Q: What is the target, and where is its site?

A: It is a DNA-binding transcriptional regulator of the MarR family, from Actinomycetes. The site is mostly helical, running from a hydrophobic patch near the N-terminus to a stretch rich in arginine.

Q: The target sequence is: MSTELSAGELAAYFALRRAGDRLQRAVTGHLRDLGLTEVQFSVLAQLGESPDGIGMSDLAHRLVVTKSGLTYQAGQLESRGLVNRTADLDDDRAVRLRLTADGAELLARALPAHIALVRELFIDRMTPTQLAVLREALTHVAAD

The starting binder, a 76-residue minibinder, is: HLSKEERIAKLDALYDKIDAKMDKIDEEILELIKEVAKAADSKITAKLFSLHEEYSKLFAMLQMINEMVNEIRAEQ

Structure prediction before any mutation:
Amino acid sequence: MSTELSAGELAAYFALRRAGDRLQRAVTGHLRDLGLTEVQFSVLAQLGESPDGIGMSDLAHRLVVTKSGLTYQAGQLESRGLVNRTADLDDDRAVRLRLTADGAELLARALPAHIALVRELFIDRMTPTQLAVLREALTHVAAD
Amino acid sequence: HLSKEERIAKLDALYDKIDAKMDKIDEEILELIKEVAKAADSKITAKLFSLHEEYSKLFAMLQMINEMVNEIRAEQ
């Protein structure tokens, strides 16, 4: 089986896996220090880009989670004063989630540390030329 | 019965223990990547797959611990 991939191909495959694993693990540790799960951080980050809030169904779709799972996470974030749930005026039966001032403050503290991890473990480990080539190559790998 | 703080402290200790074990696995993975880059070897490749599987299981435990800690903090 391994004889079907060259040494260089195996090295690339396992390096990609290791790099992704290390980044994901570092993100989990950083969020732990903030008392957040990865889903909770993703919720806050999405809401930070949408000052008018996001409908619960739309947000669940964006995050690729079930609506019931998102409802649970929204409840936990609301109990911490980080988000609010309100009726969606564009859909009289829908719930809209919005970031509070405290939620925005927590997100503002979290983002620089998150970016620093992405730089340390991924972006800054390459020259600008290597990054440009990698970006182009990954459009093919990530395509459906 | 343990207090919220005691339960969280135990989970934090478990997190750190698992995290340290993952450091050792990651060091071994890096070494084996260097070896496979020199010459494809089916035993080394099988070991790499096994180490990544173990690493992934431990990582899922870290994520579960974070969820459990958040749930404890949300208790009344």
């Amino acid at each position: 089986m391994s004889t079907e991939l060259s040494a260089g191909e195996l090295a690339a495959y396992f390096a990609l896996r290791r790099a992704g694993d290390r980044l994901q693990r570092a993100v989990t540790g950083h969020l732990r220090d903030l008392g957040l799960t990865e889903v909770q951080f993703s919720v806050l980050a999405q809401l930070g880009e949408s000052p008018d809030g996001i409908g619960m169904s739309d947000l669940a779709h964006r995050l690729v989670v079930t609506k019931s799972g998102l409802t649970y996470q929204a409840g936990q974030l609301e109990s911490r004063g980080l988000v609010n749930r309100t009726a969606d005026l564009d859909d009289d039966r829908a719930v809209r989630l919005r970031l509070t001032a405290d939620g925005a403050e927590l997100l503002a503290r979290a983002l620089p540390a998150h970016i620093a991890l992405v730089r340390e473990l991924f972006i800054d480990r390459m020259t600008p030329t290597q990054l440009a080539v990698l970006r182009e190559a990954l459009t093919h790998v990530a395509a459906d | 019965h343990l207090s919220k703080e005691e339960r969280i402290a135990k989970l934090d200790a478990l997190y750190d223990k698992i995290d340290a074990k993952m450091d050792k696995i990651d060091e071994e993975i890096l070494e084996l990547i260097k070896e496979v880059a020199k010459a494809a070897d089916s035993k080394i490749t099988a070991k790499l797959f096994s180490l990544h599987e173990e690493y992934s299981k431990l990582f899922a435990m870290l994520q579960m611990i974070n969820e459990m800690v958040n749930e404890i903090r949300a208790e009344q």

What kind of evidence is there?

A: Every structure and outcome here is predicted by a model, with no binding measured. Each mutant is compared with the parent, the best design so far. Changes are always in the binder, and the residues they touch are the target's.

Q: What about aspartate in place of Met22, which lies against Arg25 from the binder's first helix, and glutamate in place of His52, which touches Phe14, Arg17 and Arg18 and hydrogen-bonds to Asp21 from the second?

A: The mutant ranks level with the parent, which stays. Asp22 still touches Arg25. Glu52 forms a salt bridge with Arg17 but sits near the negative Asp21, so attraction and repulsion may cancel.

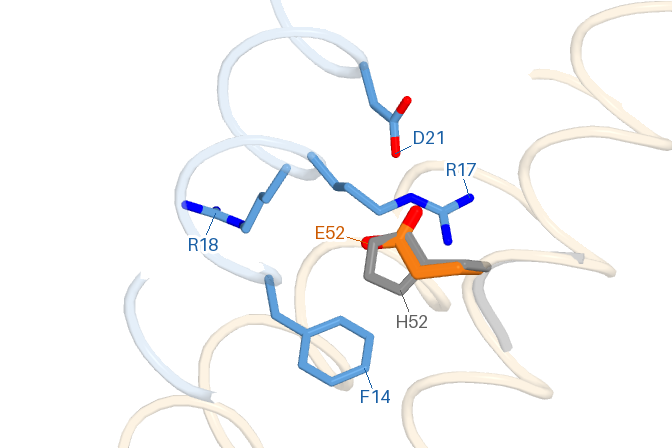
Glutamate in place of His52 by target Phe14, Arg17, Arg18 and Asp21, with old side chains gray, new ones orange and target residues blue. In every panel, a dashed line is a polar contact in that particular model; the discussion ignores those that don't recur across predictions.

Q: Take valine in place of Ile33, asparagine in place of Ser42 and histidine in place of Glu71. Ile33, in the first helix, contacts Phe14 and Arg18; in the second, Ser42 has no steady partner and Glu71 hydrogen-bonds to Tyr72.

A: This ranks far lower. His71 keeps the bond and Asn42 grazes Glu4. The shorter Val33 meets Ala11 and Phe14 but loses Arg18, as does binder Ile29, suggesting looser packing.

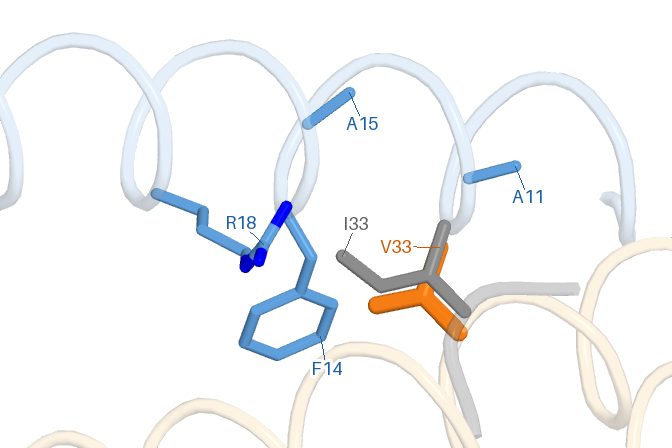
Valine in place of Ile33, by target Ala11, Phe14 and Arg18.

Q: And phenylalanine in place of Asp26, leucine in place of Phe49 and tyrosine in place of Phe59? Asp26 pairs with Arg18 and Arg22. On the second helix, Phe49 covers Tyr13 and Phe14, and Phe59 covers Gln24, Arg25 and Thr28.

A: It ranks far lower, and the binder cannot be placed reliably, so the new contacts are unknown. Removing an acid that serves two arginines is one plausible cause.

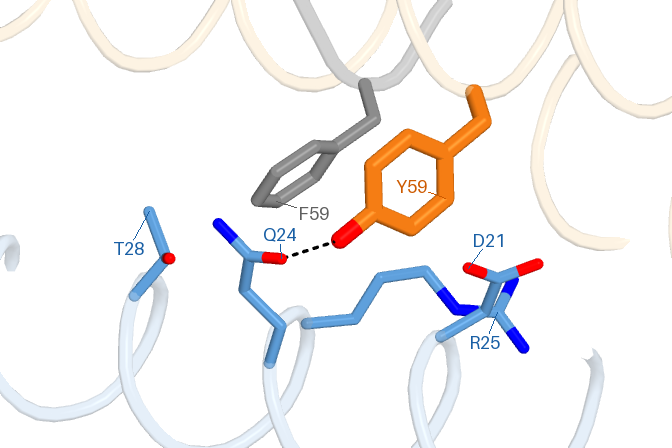
Tyrosine in place of Phe59, by target Gln24, Arg25 and Thr28.

Q: How about serine in place of Met22, beside Arg25, arginine in place of Lys38, which has no steady contact, and arginine in place of Glu71, bonded to Tyr72?

A: The ranking holds steady. Ser22 still meets Arg25, Arg38 finds no partner, and Arg71 bonds to Tyr72 and rests against it. Position 71 apparently accepts either charge.

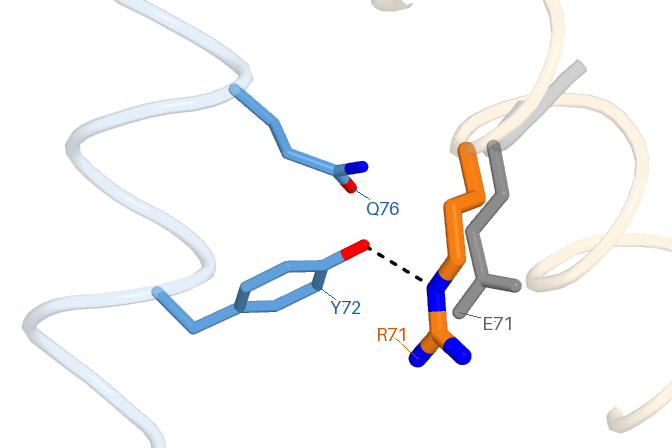
Arginine in place of Glu71, by target Tyr72 and Gln76.

Q: What of leucine in place of both Met22, on Arg25, and Val36, which meets Leu10 from late in the first helix?

A: It ties with the parent. Leu22 keeps Arg25, and Leu36 touches Phe14 as well as Leu10. The extra carbon seems to fit without adding much.

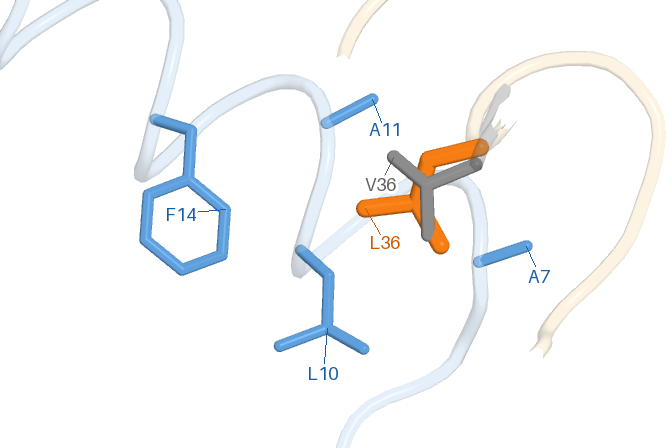
Leucine in place of Val36, by target Leu10 and Phe14.

Q: Consider serine in place of Asp16, methionine in place of Asp19 and methionine in place of Leu48. The first-helix aspartates pair with Arg32 and Arg25 respectively, and Leu48, in the second helix, lies on Phe14.

A: That ranks far lower. Met48 keeps Phe14, but Ser16 has no steady contact and Met19 merely leans on Arg25. Losing two salt bridges to this positive surface is a likely cost.

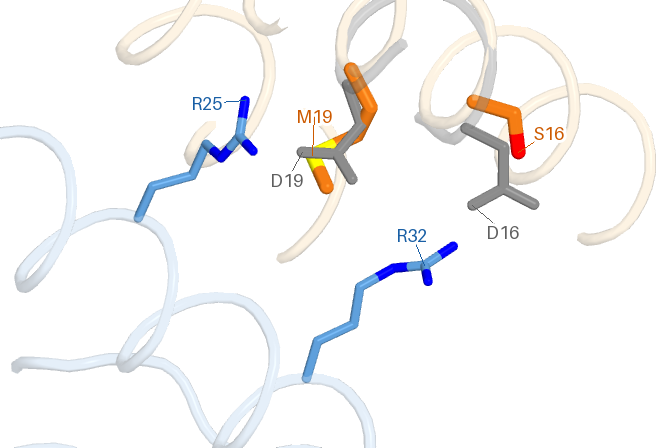
Methionine in place of Asp19 and serine in place of Asp16, by target Arg25 and Arg32.

Q: Now serine in place of Asp12, valine in place of Thr45 and tyrosine in place of Arg73. Asp12 pairs with Arg32; on the second helix, Thr45 touches Phe14 and Arg73 grazes Gly35.

A: This mutant ranks higher and becomes the parent. Tyr73 lies against Leu34, Gly35 and Arg80 and hydrogen-bonds to the Asp33 backbone. Val45 meets both Leu10 and Phe14, a nonpolar match. Ser12 gives up the salt bridge, while binder Tyr15 settles onto Thr28 and Gly29. Broader packing probably helps, though no single change can be credited.

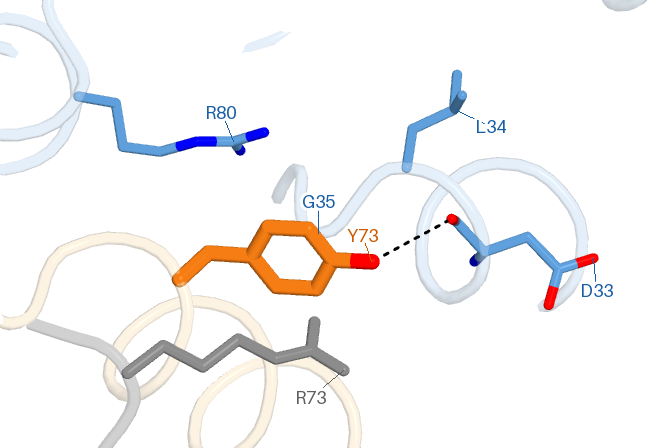
Tyrosine in place of Arg73, by target Asp33, Leu34, Gly35 and Arg80.

Q: What about phenylalanine in place of His52, now touching Phe14 and Arg17, and alanine in place of Asn70, which rests on Thr37 and hydrogen-bonds to Gln40 and the Gly35 backbone from the second helix?

A: The pair ranks higher, and both changes carry forward. Phe52 contacts Phe14, Arg17 and Arg18; a nonpolar ring plausibly suits the target's own ring and the arginines' carbon chains. Ala70 only brushes its neighbors, so the old bonds look dispensable, but the two effects cannot be separated.

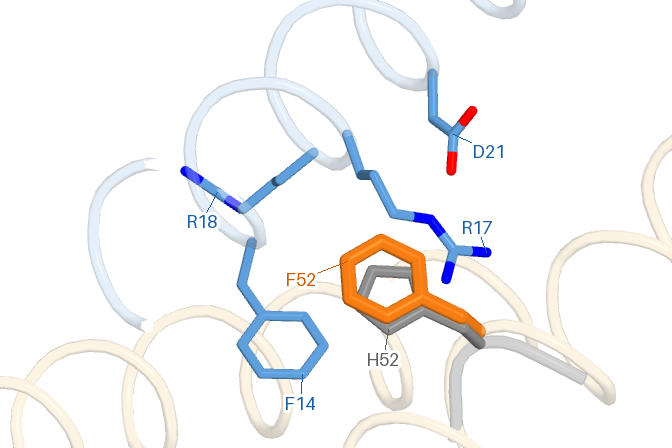
Phenylalanine in place of His52, by target Phe14, Arg17 and Arg18.

Q: Along the first helix, take glutamine in place of Met22, isoleucine in place of Leu30 and isoleucine in place of Ala37. Met22 touches Arg25, Leu30 touches Arg18, and Ala37 skims Ala7 and Ala11.

A: The result ranks far lower. Gln22 and Ile30 keep their partners, and Ile37 meets Ala11, but binder Val45, Phe59 and Tyr73 each lose a contact. Bulk at 37 may wedge the surfaces apart.

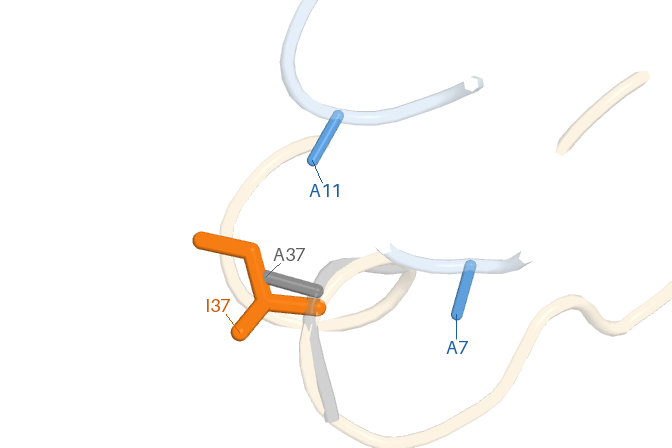
Isoleucine in place of Ala37, by target Ala7 and Ala11.

Q: And proline in place of Asp16, paired with Arg32, plus glutamate in place of Asp19, paired with Arg25?

A: The rank is about unchanged. Pro16 drops its salt bridge and binder Tyr15 loses some contacts, while Glu19 keeps the bridge to Arg25. The acid at 19 therefore seems more important than the one at 16.

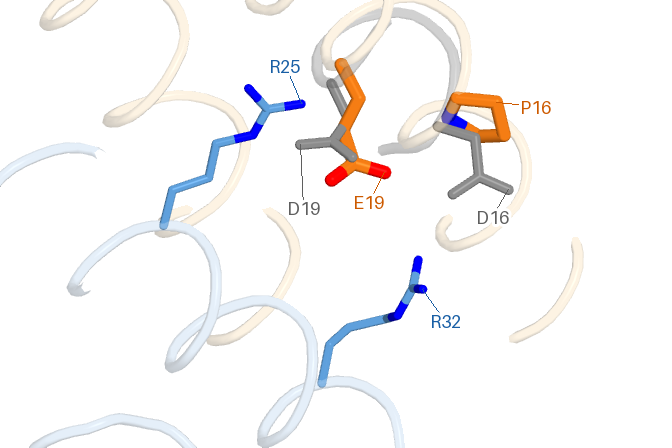
Glutamate in place of Asp19 and proline in place of Asp16, by target Arg25 and Arg32.

Q: How about glutamate in place of Leu30, on Arg18, proline in place of Ala40, on Ala7 in the loop between helices, and leucine in place of Phe59, on Gln24, Arg25 and Thr28?

A: It ranks alongside the parent. Glu30 adds a salt bridge to Arg18 and Pro40 reaches Leu10, while Leu59 loses Thr28. These may balance, or each may matter little.

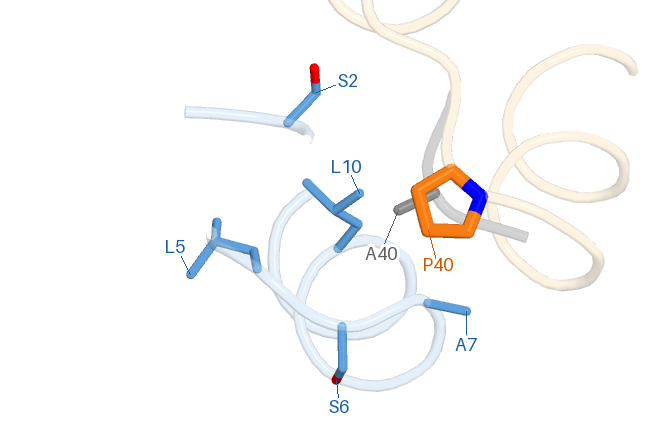
Proline in place of Ala40, by target Ala7 and Leu10.

Q: What of tyrosine in place of Leu30, phenylalanine in place of Tyr55 and serine in place of Phe59? Leu30 touches Arg18; on the second helix, Tyr55 touches Asp21 and Arg25, and Phe59 spans Gln24, Arg25 and Thr28.

A: The ranking barely moves. Tyr30 keeps Arg18, Phe55 keeps only Asp21, and Ser59 has no steady partner. The ring at 59 appears dispensable despite its broad contact.

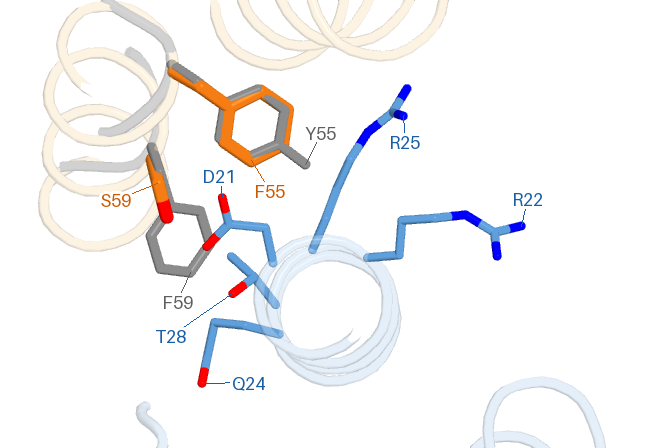
Phenylalanine in place of Tyr55 and serine in place of Phe59, by target Asp21, Gln24, Arg25 and Thr28.

Q: Consider phenylalanine in place of Leu30, on Arg18, phenylalanine in place of Val36, now on Leu10 and Ala11, and glutamate in place of Leu48, on Phe14.

A: This ranks lower. All keep their partners and Phe36 adds Ala7, but binder Val45 loses Leu10 and Phe14. The ring at 36 may crowd this hydrophobic patch, and a charge at 48 probably suits it poorly.

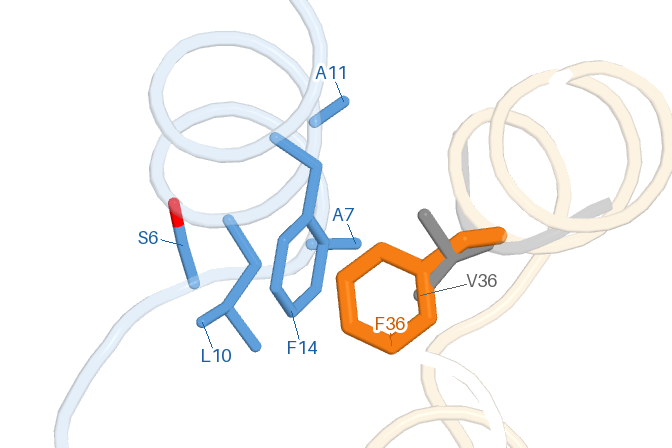
Phenylalanine in place of Val36, by target Ala7, Leu10 and Ala11.

Q: Take asparagine in place of Ile33, on Phe14 and Arg18, tyrosine in place of Val36, on Leu10 and Ala11, and methionine in place of Phe52, on Phe14, Arg17 and Arg18.

A: The mutant ranks far lower. Asn33 hardly reaches Phe14, Tyr36 trades Ala11 for Ala7, and Met52 loses Arg18. Binder Val45 also leaves Phe14, so the nonpolar cluster around it seems to come apart.

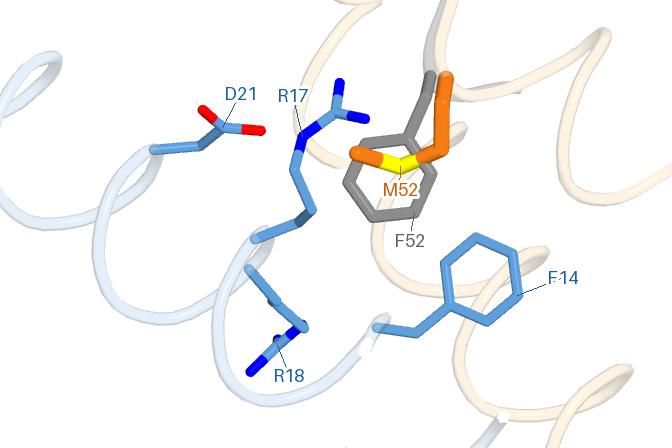
Methionine in place of Phe52, by target Phe14, Arg17 and Arg18.

Q: And methionine in place of Ala37, lysine in place of Phe52 and methionine in place of Ala74? Ala37 skims Ala7 and Ala11, Phe52 covers Phe14, Arg17 and Arg18, and Ala74, late in the second helix, touches Gln76.

A: It ranks lower. Met37 meets Ala11 and Met74 keeps Gln76. Lys52 pairs with Asp21, but leaves Phe14 and Arg18 and sits beside the positive Arg17, probably a poor exchange.

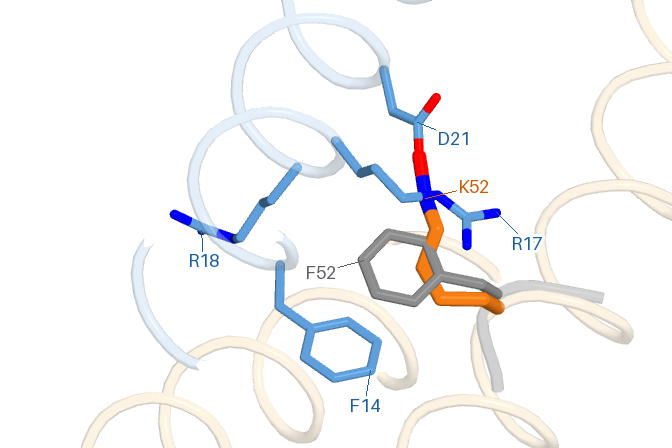
Lysine in place of Phe52, by target Phe14, Arg17, Arg18 and Asp21.

Q: What about phenylalanine in place of Leu30, on Arg18, and tryptophan in place of Phe49, now on Met1, Tyr13 and Phe14?

A: The two designs rank alike. Both rings keep the same partners, suggesting room to spare. It also points to 36 or 48 as the trouble in the earlier Phe30 mutant.

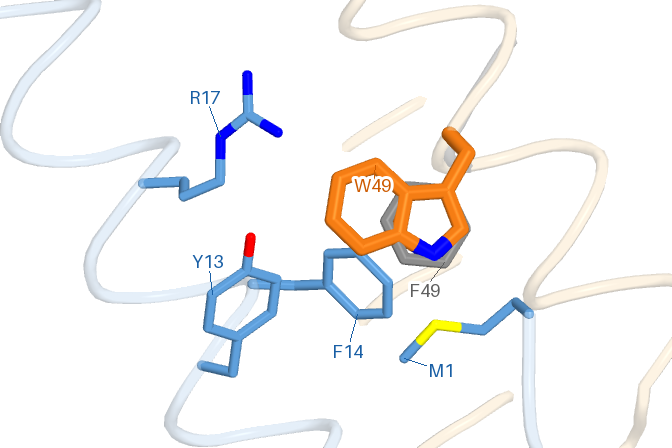
Tryptophan in place of Phe49, by target Met1, Tyr13 and Phe14.

Q: In the first helix, take arginine in place of Tyr15, glutamine in place of Asp19 and alanine in place of Ile33. Tyr15 covers Thr28, Gly29 and Arg32, Asp19 pairs with Arg25, and Ile33 touches Phe14 and Arg18.

A: That ranks lower. Arg15 pairs with Asp33 but crowds the like-charged Arg32, and binder Asp16 loses its bridge there. Gln19 retains a hydrogen bond without the salt bridge, and Ala33 makes no steady contact. Each could contribute.

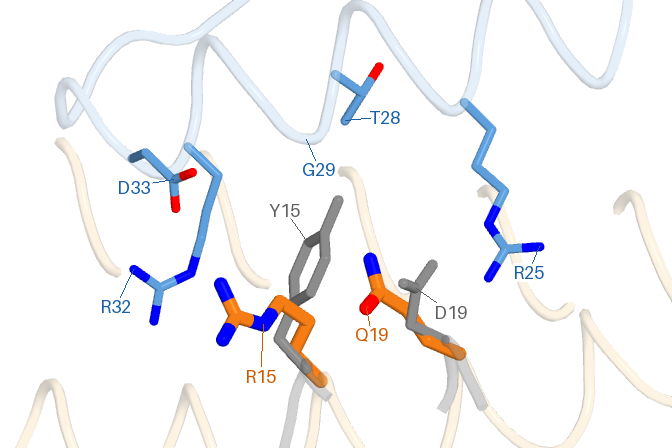
Arginine in place of Tyr15 and glutamine in place of Asp19, by target Arg25, Arg32 and Asp33.

Q: How about threonine in place of Asp26, paired with Arg18 and Arg22, and alanine in place of Ser42, which grazes Ser2?

A: The mutant ranks lower. Thr26 only brushes Arg18 and Arg25, and Ala42 has no steady partner. Since Ser42 contributed little contact, the lost salt bridges are the likelier cause.

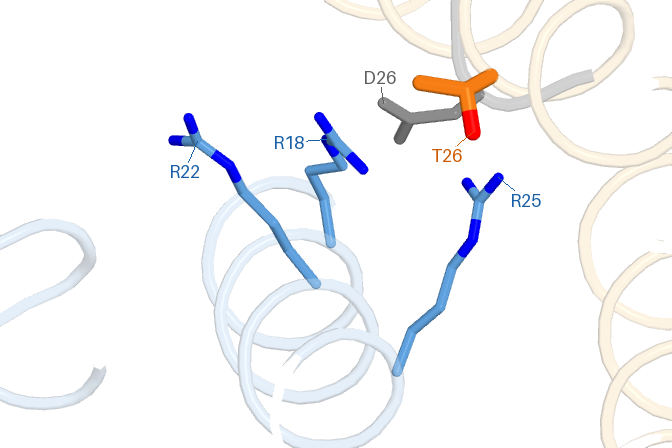
Threonine in place of Asp26, by target Arg18, Arg22 and Arg25.

Q: What of glutamate in place of Ser12, which skims Arg32, and aspartate in place of Asn66, which touches Arg32 and hydrogen-bonds to the Thr28 backbone from the second helix?

A: It ranks far lower, although both acids form salt bridges with Arg32. Asp66 cannot donate the backbone hydrogen bond, and binder Tyr15 leaves Thr28 and Gly29. Similar losses were tolerated in other mutants, so the contacts do not fully explain the drop.

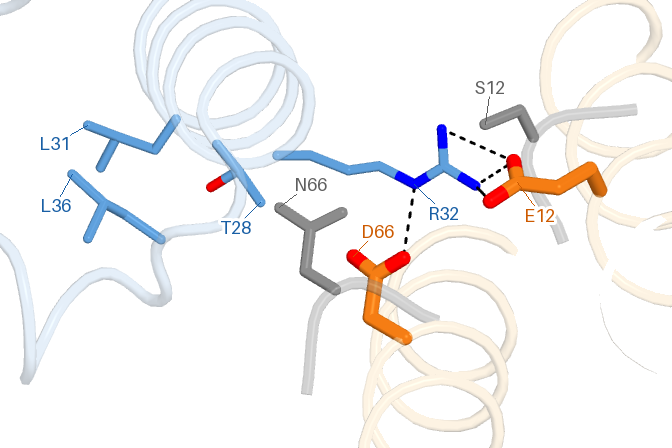
Aspartate in place of Asn66 and glutamate in place of Ser12, by target Thr28 and Arg32.

Q: Which design is best overall?

A: The one carrying Ser12, Val45, Phe52, Ala70 and Tyr73. It ranks far higher than the start, with a confidently predicted interface.

Its sequence is: HLSKEERIAKLSALYDKIDAKMDKIDEEILELIKEVAKAADSKIVAKLFSLFEEYSKLFAMLQMINEMVAEIYAEQ

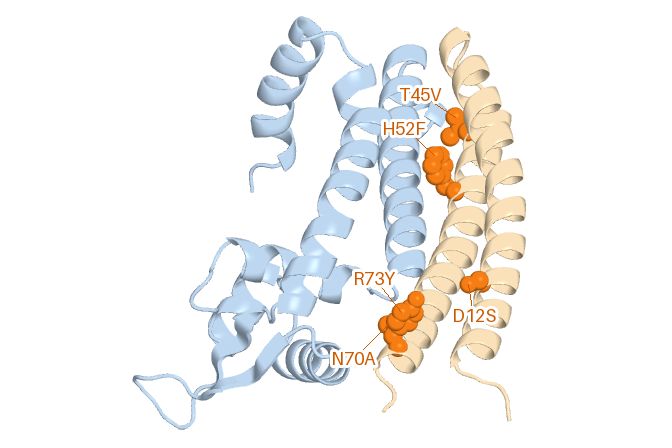
The final complex, with the target pale blue, the binder pale orange and side chains that differ from the start as orange spheres.

Q: What does this target want from a binder?

A: The predictions favor a nonpolar cluster around target Leu10, Phe14 and Arg18, made of binder Ile33, Val45, Leu48, Phe52 and an aromatic residue at 49. They favor binder acids at 19 and 26, facing target Arg25, Arg18 and Arg22, with Tyr15 and Asn66 near target Thr28 and Arg32, and Tyr73 against target Leu34, Gly35 and Arg80. Binder positions 16, 22, 30, 59 and 71 each accept some quite different side chains.

They disfavor smaller residues at 33, rings at 36, bulk at 37, lysine or methionine at 52, neutral residues at 19 or 26, and acids added together at 12 and 66. Since changes came in groups, these preferences are inferences, and an extra salt bridge is no guarantee of a higher rank.